# Reading an antibody interface, replacement by replacement

The target is a bacterial DUF2007 domain-containing protein: MDMKVFQAFETVQERARYLLQQEITTKVDIVDLTPVARACIGDINLPIVGAKGETDEQVIAKAKAWLQEAAGGEA

The starting binder is an antibody Fv: VH: EVQLVQSGAEVKKPGESLKISCKGSGYKFSVYYVGWVRQMPGKGLEWMGDILAFNGHITYSEKFKVQVTISADKSISTAYLQWSSLKASDTAMYYCARNNFGDVLVDGTMLDYWGQGTLVTVSS VL: DIVMTQTPLSLSVTPGQPASISCRSSQSVLGNFGDNALHWYLQKPGQSPQLLIYKASNRFSGVPDRFSGSGSGTDFTLKISRVEAEDVGVYYCSQNLYGRVTFGQGTKVEIK

Predicted starting complex, target first:
């Protein structure tokens, strides 16, 4: 992800569309002493954390759904 | 226009329960964190925690983690703050505020729009 | 937690004169991508807080250009080039580097 390109966007919708073009991965996070998957793009943490037992693929799908909702634009 | 509208002022007695609300409009409520901030009479601002209504993810300040419950109902664009048993020391103004989505790494809790506040008075 | 310390805690300013408020954090609030997770809020008398400056130096929408922020790492400054009557209230700095917000104690600005 190119941070200068990301920061140049003025709206949440534009930023969300840009993030949807990036590779979404997971890393391990600890929530209430439980290892869970957290969605990320490179070193950037997304606010999507899986429940206990959710797979990386399920968490990535949630992150895409969240970004798609943000990219849809209007309240 | 982005708006956060809070429930009205409350006068309660110690030991009573309370749930106050914060309704967001003018934006996609579920995709932003909503934070709660306490201000005791004559005192500064204290962040209590926040919630992302999209998935129910909650972060609590350690000070408040066992004292309050934060929740949300995304179907009605509303976040909640609740006590199971109020104390006189809970007397304060409570604000909700929206976190800007912008830079998810650095600006996660930039509180760009605030509710009008809910005054909670707990006295015998 | 990252402790935010503001100085002064109170400031009395002649109208039209500059004002300067310092905010120091107990550890660096500089993020991995070069942005400081440091924000300034104003709470006018009887009102909710409002965002003034985000990421140390960026004015939020509608904020007059007499407000400016500077600093990096642990030392930050909010400046008002010419204080007006509408600028009275309590100014707070805050940090959010790790998703846990802390506020400074506040600086009360008033007109003398």
């Amino acid at each position: 992800m190119d941070m200068k390109v990301f920061q140049a966007f003025e709206t949440v919708q534009e930023r969300a569309r840009y993030l949807l073009q990036q590779e979404i991965t997971t890393k391990v996070d600890i929530v209430d002493l439980t290892p869970v998957a957290r969605a990320c793009i490179g070193d950037i943490n997304l606010p999507i954390v899986g429940a206990k037992g959710e797979t990386d693929e399920q968490v990535i799908a949630k992150a895409k759904a969240w970004l798609q909702e943000a990219a849809g634009g209007e309240a | 226009e982005v708006q956060l509208v809070q429930s009205g002022a409350e006068v309660k007695k110690p030991g009573e329960s309370l749930k106050i609300s914060c309704k967001g409009s003018g934006y996609k409520f579920s995709v932003y964190y909503v934070g709660w901030v306490r201000q005791m009479p004559g005192k500064g601002l204290e962040w209590m925690g926040d919630i992302l209504a999209f998935n129910g993810h909650i972060t609590y300040s350690e000070k408040f983690k066992v004292q309050v419950t934060i929740s949300a109902d995304k179907s009605i664009s509303t976040a909640y703050l609740q006590w199971s048993s109020l104390k006189a020391s809970d007397t304060a103004m409570y604000y909700c505020a929206r976190n800007n989505f912008g830079d998810v790494l650095v600006d996660g809790t930039m509180l760009d729009y605030w509710g009008q506040g809910t005054l909670v008075t707990v006295s015998s | 937690d990252i402790v935010m310390t503001q100085t002064p805690l109170s400031l009395s300013v002649t109208p039209g004169q500059p004002a300067s408020i310092s905010c120091r954090s107990s550890q660096s609030v500089l993020g991995n991508f070069g942005d400081n997770a440091l924000h300034w809020y104003l709470q006018k008398p009887g009102q909710s807080p409002q965002l003034l400056i985000y990421k140390a130096s960026n004015r939020f929408s509608g904020v007059p250009d007499r407000f400016s922020g500077s600093g990096s790492g642990t030392d930050f400054t909010l400046k008002i080039s010419r204080v007006e009557a509408e600028d009275v209230g309590v100014y707070y700095c805050s940090q959010n580097l790790y998703g846990r917000v802390t506020f400074g104690q506040g600086t009360k600005v008033e007109i003398k």

The site spans target helices bearing Met3, Val12, Trp66 and Glu69, and a loop running from Asp43 to Val49. Numbering is sequential along each chain and follows no antibody scheme. All structures here are computed, and each effect on binding is a model's judgement of the interface rather than a measurement. The starting design is the first running best.

## The first and second heavy-chain loops

Q: Round 1 changes heavy-chain phenylalanine 54 to arginine. The ring lies against target Ile48, Ala65 and Trp66. What happens?

A: The predicted effect is strongly negative, and the antibody cannot be placed reliably. A charged group probably suits this nonpolar patch poorly.

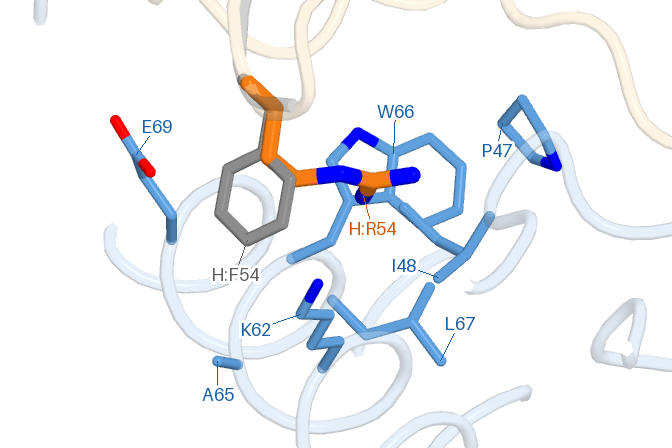
Heavy-chain phenylalanine 54 (gray) to arginine (orange), overlaid on the earlier pose, with target Ile48, Ala65 and Trp66 (blue). Here and below, any dashes link polar atoms that lie close in one sampled model; the text goes by what most predictions agree on, which may be fewer bonds.

Q: Heavy-chain Leu52 rests on target Pro47. How does round 2, leucine 52 to valine, fare?

A: It has a negative predicted effect and leaves the pose uncertain. Valine may be too short to reach the proline.

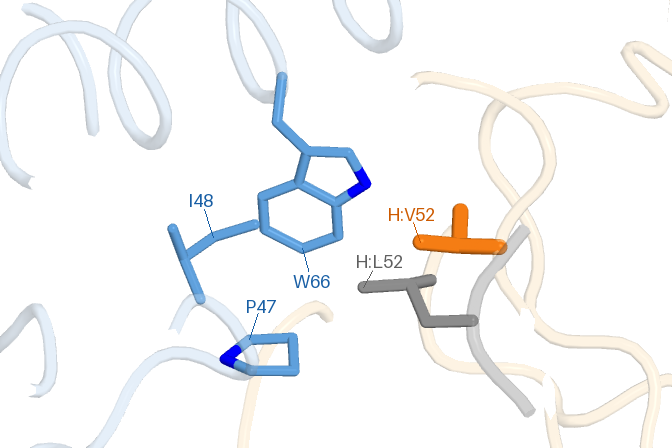
Heavy-chain leucine 52 to valine, near target Pro47, Ile48 and Trp66.

Q: Heavy-chain His57 touches target Val49. What comes of histidine 57 to serine in round 3?

A: The predicted effect is neutral, so histidine stays. Serine makes no lasting contact, suggesting that touching Val49 contributes little.

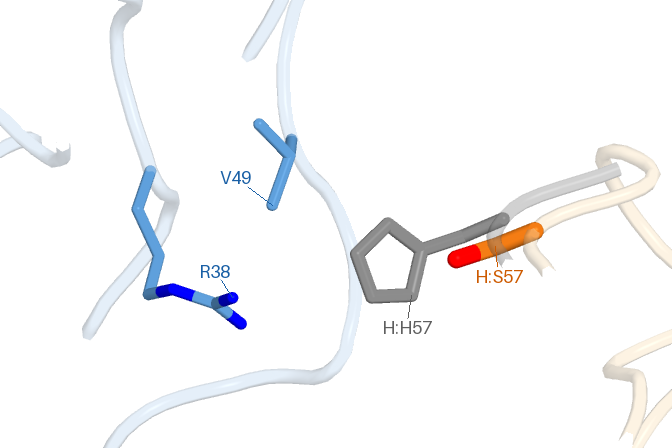
Heavy-chain histidine 57 to serine, near target Arg38 and Val49.

Q: Heavy-chain Val31 sits against target Trp66, Glu69 and Ala70, and its backbone hydrogen-bonds to Trp66. What does round 4, valine 31 to phenylalanine, do?

A: The predicted effect is negative, with no dependable pose. The ring may be too bulky so close to the helix.

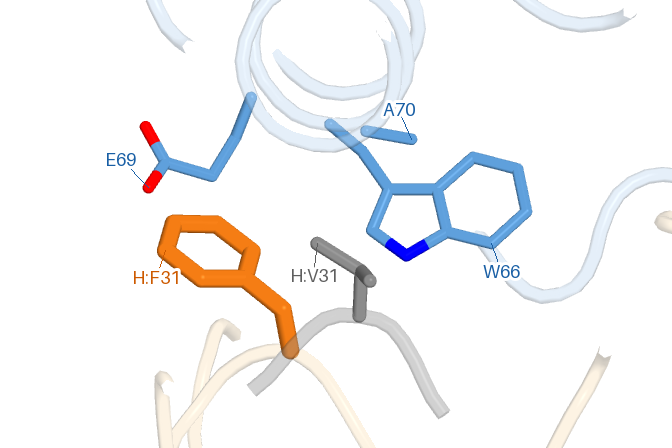
Heavy-chain valine 31 to phenylalanine, near target Trp66, Glu69 and Ala70.

Q: Round 5 changes heavy-chain leucine 52 to tyrosine, at the contact with target Pro47. What follows?

A: The predicted effect is negative, and the placement is unclear. Since smaller valine also loses, leucine's size and shape seem to fit here.

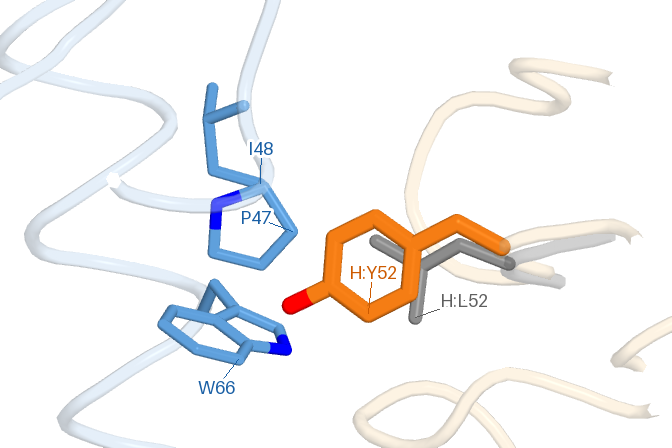
Heavy-chain leucine 52 to tyrosine, overlaid on the earlier pose near target Pro47 and Trp66.

## Across the heavy-chain loops

Q: Round 6 pairs heavy-chain serine 30 to glycine with heavy-chain valine 104 to leucine. Ser30 hydrogen-bonds to target Glu69, while Val104, in the third loop, has no consistent partner. What results?

A: The predicted effect is positive, and both replacements enter the running best. Leu104 nestles among target Val12, Arg15, Ala16, Leu19 and Trp66, while Gly30 only grazes Trp66 and Glu69. Elsewhere in the heavy chain, Lys74 forms a salt bridge with target Glu69, Asp103 meets target Phe6, and Phe101 trades target Val12 for Pro47. The longer leucine plausibly helps by filling a largely nonpolar pocket, but neither replacement is tested alone.

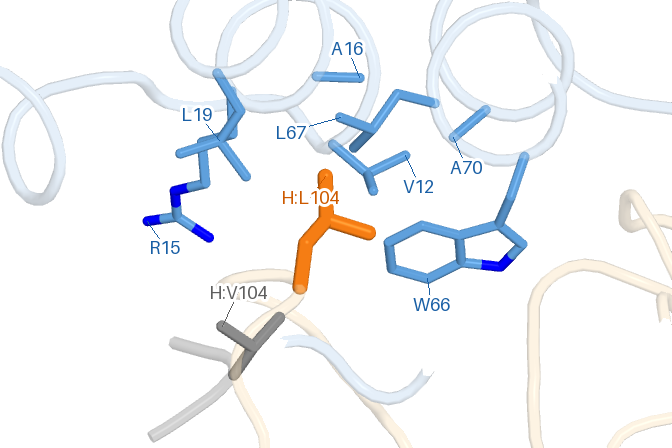
Heavy-chain valine 104 to leucine, near target Val12, Arg15, Ala16, Leu19 and Trp66.

Q: Round 7 changes heavy-chain leucine 105 to phenylalanine and valine 106 to tryptophan. Leu105 contacts target Met3, Phe6 and Ile44. Val106 lies along target Asn45, Leu46 and Pro47, bonding backbone to backbone with Asn45. What do the rings do?

A: Their predicted effect is neutral, and neither is kept. Phe105 retains the same partners, while Trp106 touches Asn45 and Pro47 without the backbone bond. Heavy-chain His57 and Gly102 lose target Val49 and Arg15, respectively. The added bulk appears to bring no net benefit.

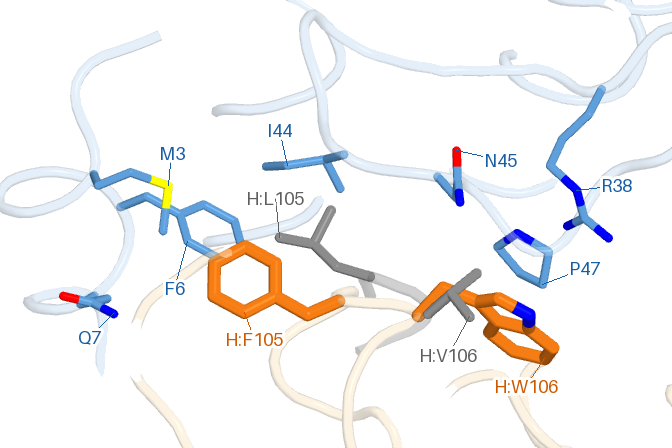
Heavy-chain leucine 105 to phenylalanine and valine 106 to tryptophan, near target Met3, Phe6, Ile44, Asn45 and Pro47.

Q: Heavy-chain Val31 meets the target's Trp66 helix, and heavy-chain Val106 its Asn45 loop. How does round 8, valine 31 to tyrosine with valine 106 to asparagine, turn out?

A: The predicted effect is strongly negative, and no trustworthy pose emerges. Crowding at position 31 would agree with round 4, though Asn106 may share the blame.

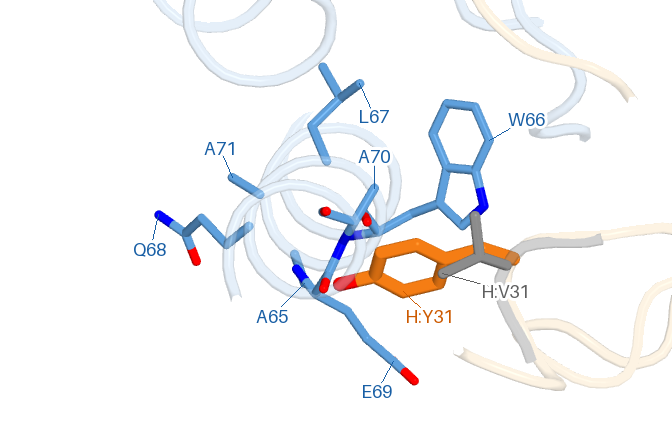
Heavy-chain valine 31 to tyrosine, overlaid on the earlier pose near target Trp66, Glu69 and Ala70.

Q: Heavy-chain Phe54 now touches target Ile48, Lys62, Ala65 and Trp66. What about phenylalanine 54 to leucine in round 9?

A: This has a negative predicted effect. Leucine reaches only Trp66, the heavy-chain Lys74 salt bridge disappears, and heavy-chain Glu62 approaches the like charge of target Asp32. Together with round 1, this suggests the patch favors a broad nonpolar ring.

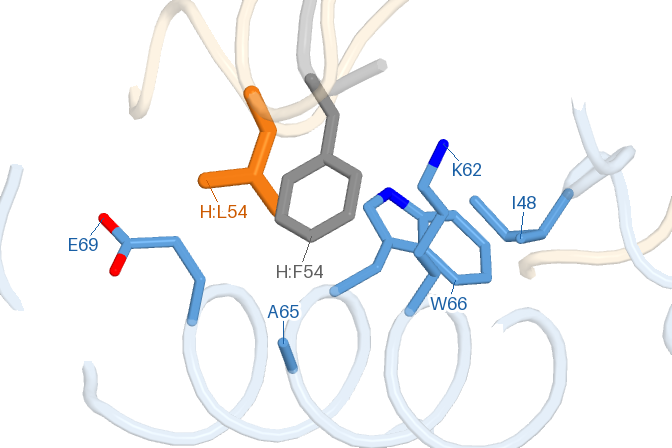
Heavy-chain phenylalanine 54 to leucine, near target Ile48, Lys62, Ala65 and Trp66.

## The first light-chain loop and heavy-chain position 55

Q: Round 10 combines heavy-chain asparagine 55 to leucine with light-chain aspartate 35 to asparagine. Asn55 hydrogen-bonds to the backbone of target Val49, and Asp35 brushes target Gln7. What happens?

A: The pair's predicted effect is negative. Leu55 leans on target Ile48 and Lys62, while Asn35 has no stable contact. Heavy-chain Phe54 exchanges target Ile48 for Glu69, and heavy-chain Tyr33 and His57 leave the target loop. These losses may outweigh a new salt bridge from light-chain Arg100 to target Asp32.

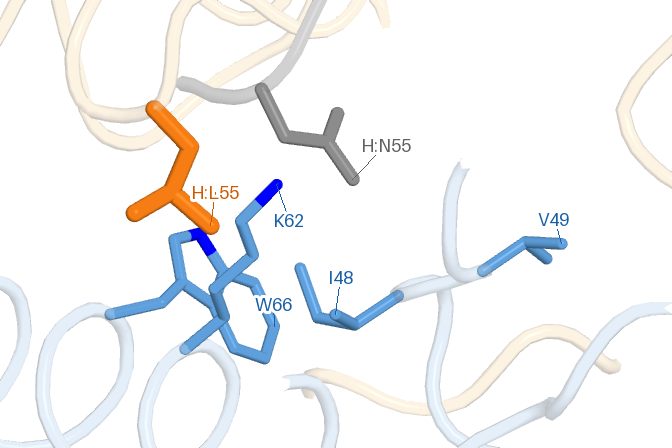
Heavy-chain asparagine 55 to leucine, near target Ile48, Val49 and Lys62.

Q: Light-chain Phe33 rests against target Met3 and Ile44. How does phenylalanine 33 to tyrosine fare in round 11?

A: The predicted effect is neutral, so the running best stands. Tyrosine keeps Ile44 and hydrogen-bonds to the backbone of target Asn45, perhaps offsetting lost contacts, including heavy-chain Phe54 with target Ile48.

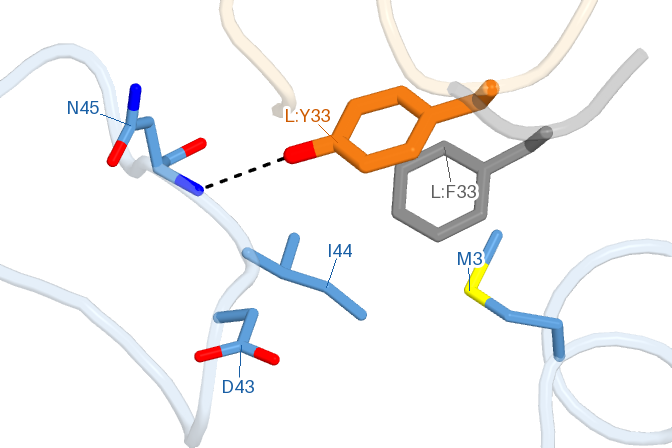
Light-chain phenylalanine 33 to tyrosine, near target Met3, Ile44 and Asn45.

Q: Round 12 removes that same ring, changing light-chain phenylalanine 33 to alanine. What follows?

A: Again the predicted effect is neutral, and phenylalanine stays. Alanine merely skims target Met3 and Gln7, so the ring seems dispensable.

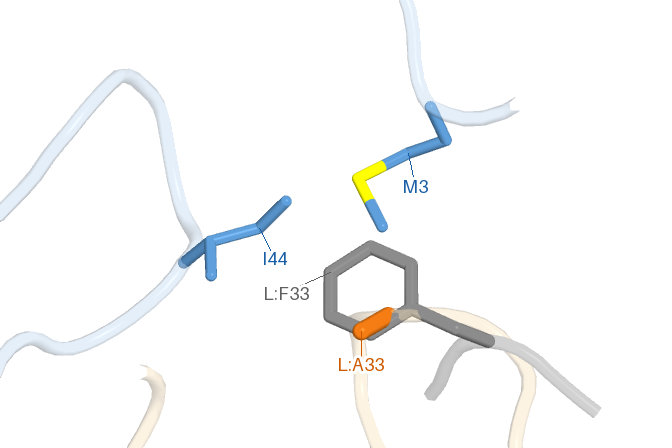
Light-chain phenylalanine 33 to alanine, near target Met3 and Ile44.

## The second and third heavy-chain loops

Q: Heavy-chain Leu105 contacts target Met3, Phe6 and Ile44. What does leucine 105 to serine do in round 13?

A: Its predicted effect is positive, and Ser105 joins the running best. Serine only brushes target Ile44 and Asn45. Light-chain Phe33 gains target Asp43, while heavy-chain Val106 loses target Leu46. These contacts do not explain the improvement.

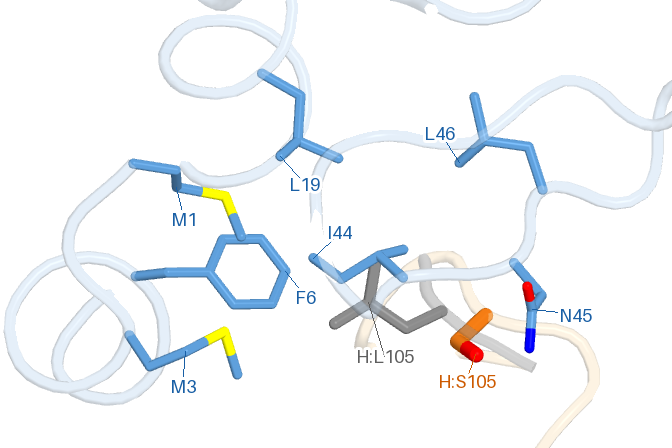
Heavy-chain leucine 105 to serine, near target Met3, Phe6, Ile44 and Asn45.

Q: Heavy-chain Asn55 now lightly touches target Pro47, Ile48 and Val49. What happens in round 14 with asparagine 55 to leucine alone?

A: The predicted effect is strongly negative, with no reliable placement. Both variants containing Leu55 lose, so asparagine may support the loop's shape or suit the nearby polar target backbone.

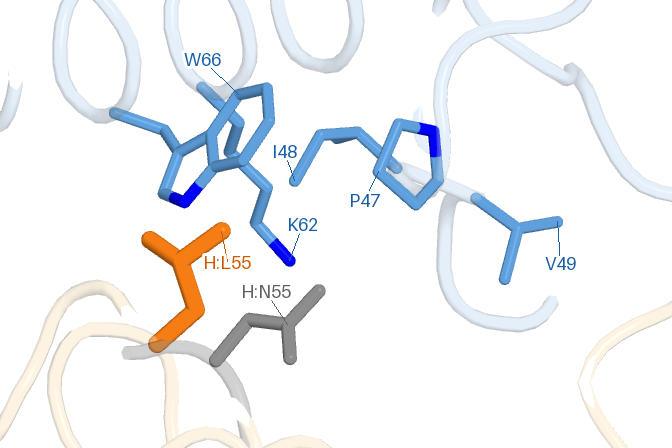
Heavy-chain asparagine 55 to leucine, near target Pro47, Ile48 and Val49.

Q: Round 15 changes heavy-chain glycine 102 to serine and glycine 108 to isoleucine. The Gly102 backbone hydrogen-bonds to target Arg15, while Gly108 has no regular partner. What results?

A: The predicted effect is positive, and both are carried forward. Neither new residue holds a target contact, but heavy-chain Asp103 gains a salt bridge with Arg15. Replacing flexible glycines may steady the loop, although their contributions cannot be separated.

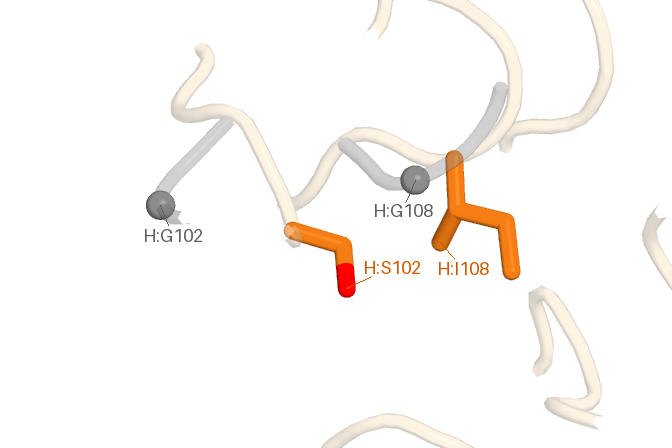
Heavy-chain glycine 102 to serine and glycine 108 to isoleucine, with the old binder overlaid on the new pose.

Q: Round 16 changes heavy-chain leucine 52 to tyrosine and phenylalanine 101 to serine. Both old residues touch target Pro47, and Phe101 also meets target Trp66. How does the pair fare?

A: Its predicted effect is strongly negative, and the pose is unresolved. Tyr52 already loses alone in round 5, and removing the Phe101 ring may add to the damage.

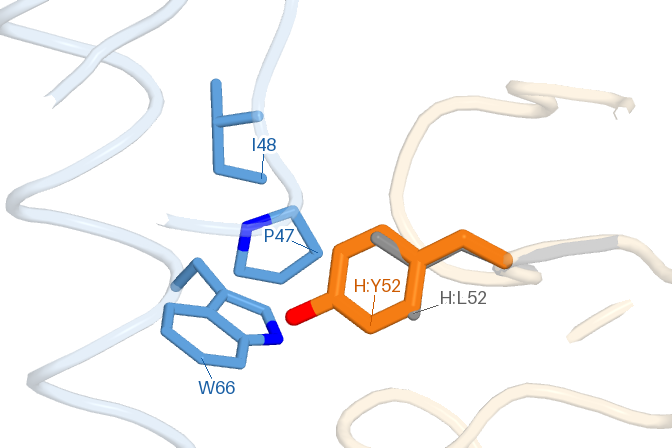
Heavy-chain leucine 52 to tyrosine, overlaid on the earlier pose near target Pro47 and Trp66.

Q: Heavy-chain Asp103 touches target Phe6 and forms a salt bridge with target Arg15. What comes of aspartate 103 to asparagine in round 17?

A: The predicted effect is positive, and the replacement is kept. Asn103 retains Phe6 without the salt bridge. Heavy-chain Ser105 settles against target Ile44 and hydrogen-bonds to the backbone of target Asn45, though heavy-chain Asp107 loses its bond to Asn45. Light-chain Asn32 bonds to the backbone of target Asp43. An uncharged residue may let the loops seat better.

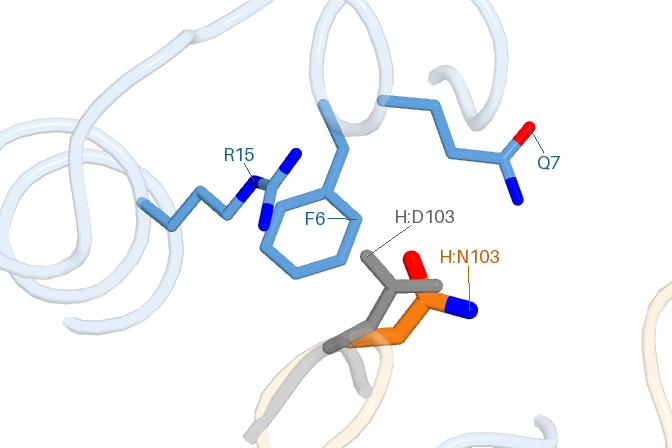
Heavy-chain aspartate 103 to asparagine, near target Phe6, Gln7 and Arg15.

## The whole interface

The best design overall comes from round 17 and carries heavy-chain Gly30, Ser102, Asn103, Leu104, Ser105 and Ile108. Relative to the start, their combined predicted effect is strongly positive, and the interface is modelled with confidence.

Its sequence is: VH: EVQLVQSGAEVKKPGESLKISCKGSGYKFGVYYVGWVRQMPGKGLEWMGDILAFNGHITYSEKFKVQVTISADKSISTAYLQWSSLKASDTAMYYCARNNFSNLSVDITMLDYWGQGTLVTVSS VL: DIVMTQTPLSLSVTPGQPASISCRSSQSVLGNFGDNALHWYLQKPGQSPQLLIYKASNRFSGVPDRFSGSGSGTDFTLKISRVEAEDVGVYYCSQNLYGRVTFGQGTKVEIK

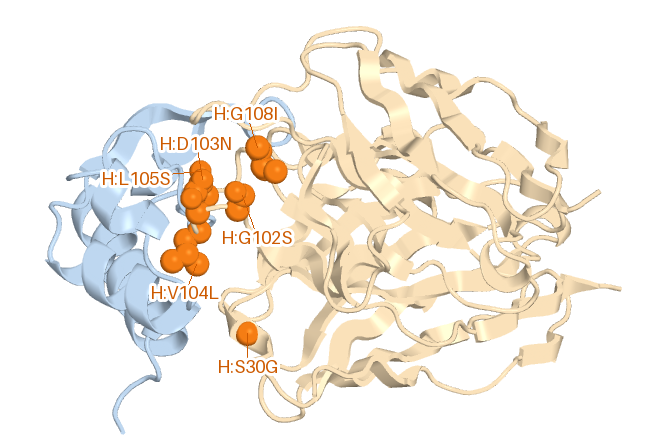
The final complex, with the target pale blue, the binder pale orange and side chains that differ from the start as orange spheres.

The predictions favor a nonpolar heavy-chain surface fitted around target Trp66 and Pro47: compact valine at 31, leucine at 52, phenylalanine at 54 and probably a ring at 101. They also favor asparagine at 55 and 103, and small, polar serine at 105. On the evidence of paired replacements, the preferred third loop has Leu104 reaching between the target helices, Val106 bonded to the target backbone, and serine and isoleucine at 102 and 108.

Heavy-chain position 57 and light-chain position 33 appear tolerant. In the heavy chain, the predictions argue against rings at 31, valine or tyrosine at 52, arginine or leucine at 54, and leucine at 55. They also caution against keeping a residue merely for its bulk or its salt bridge.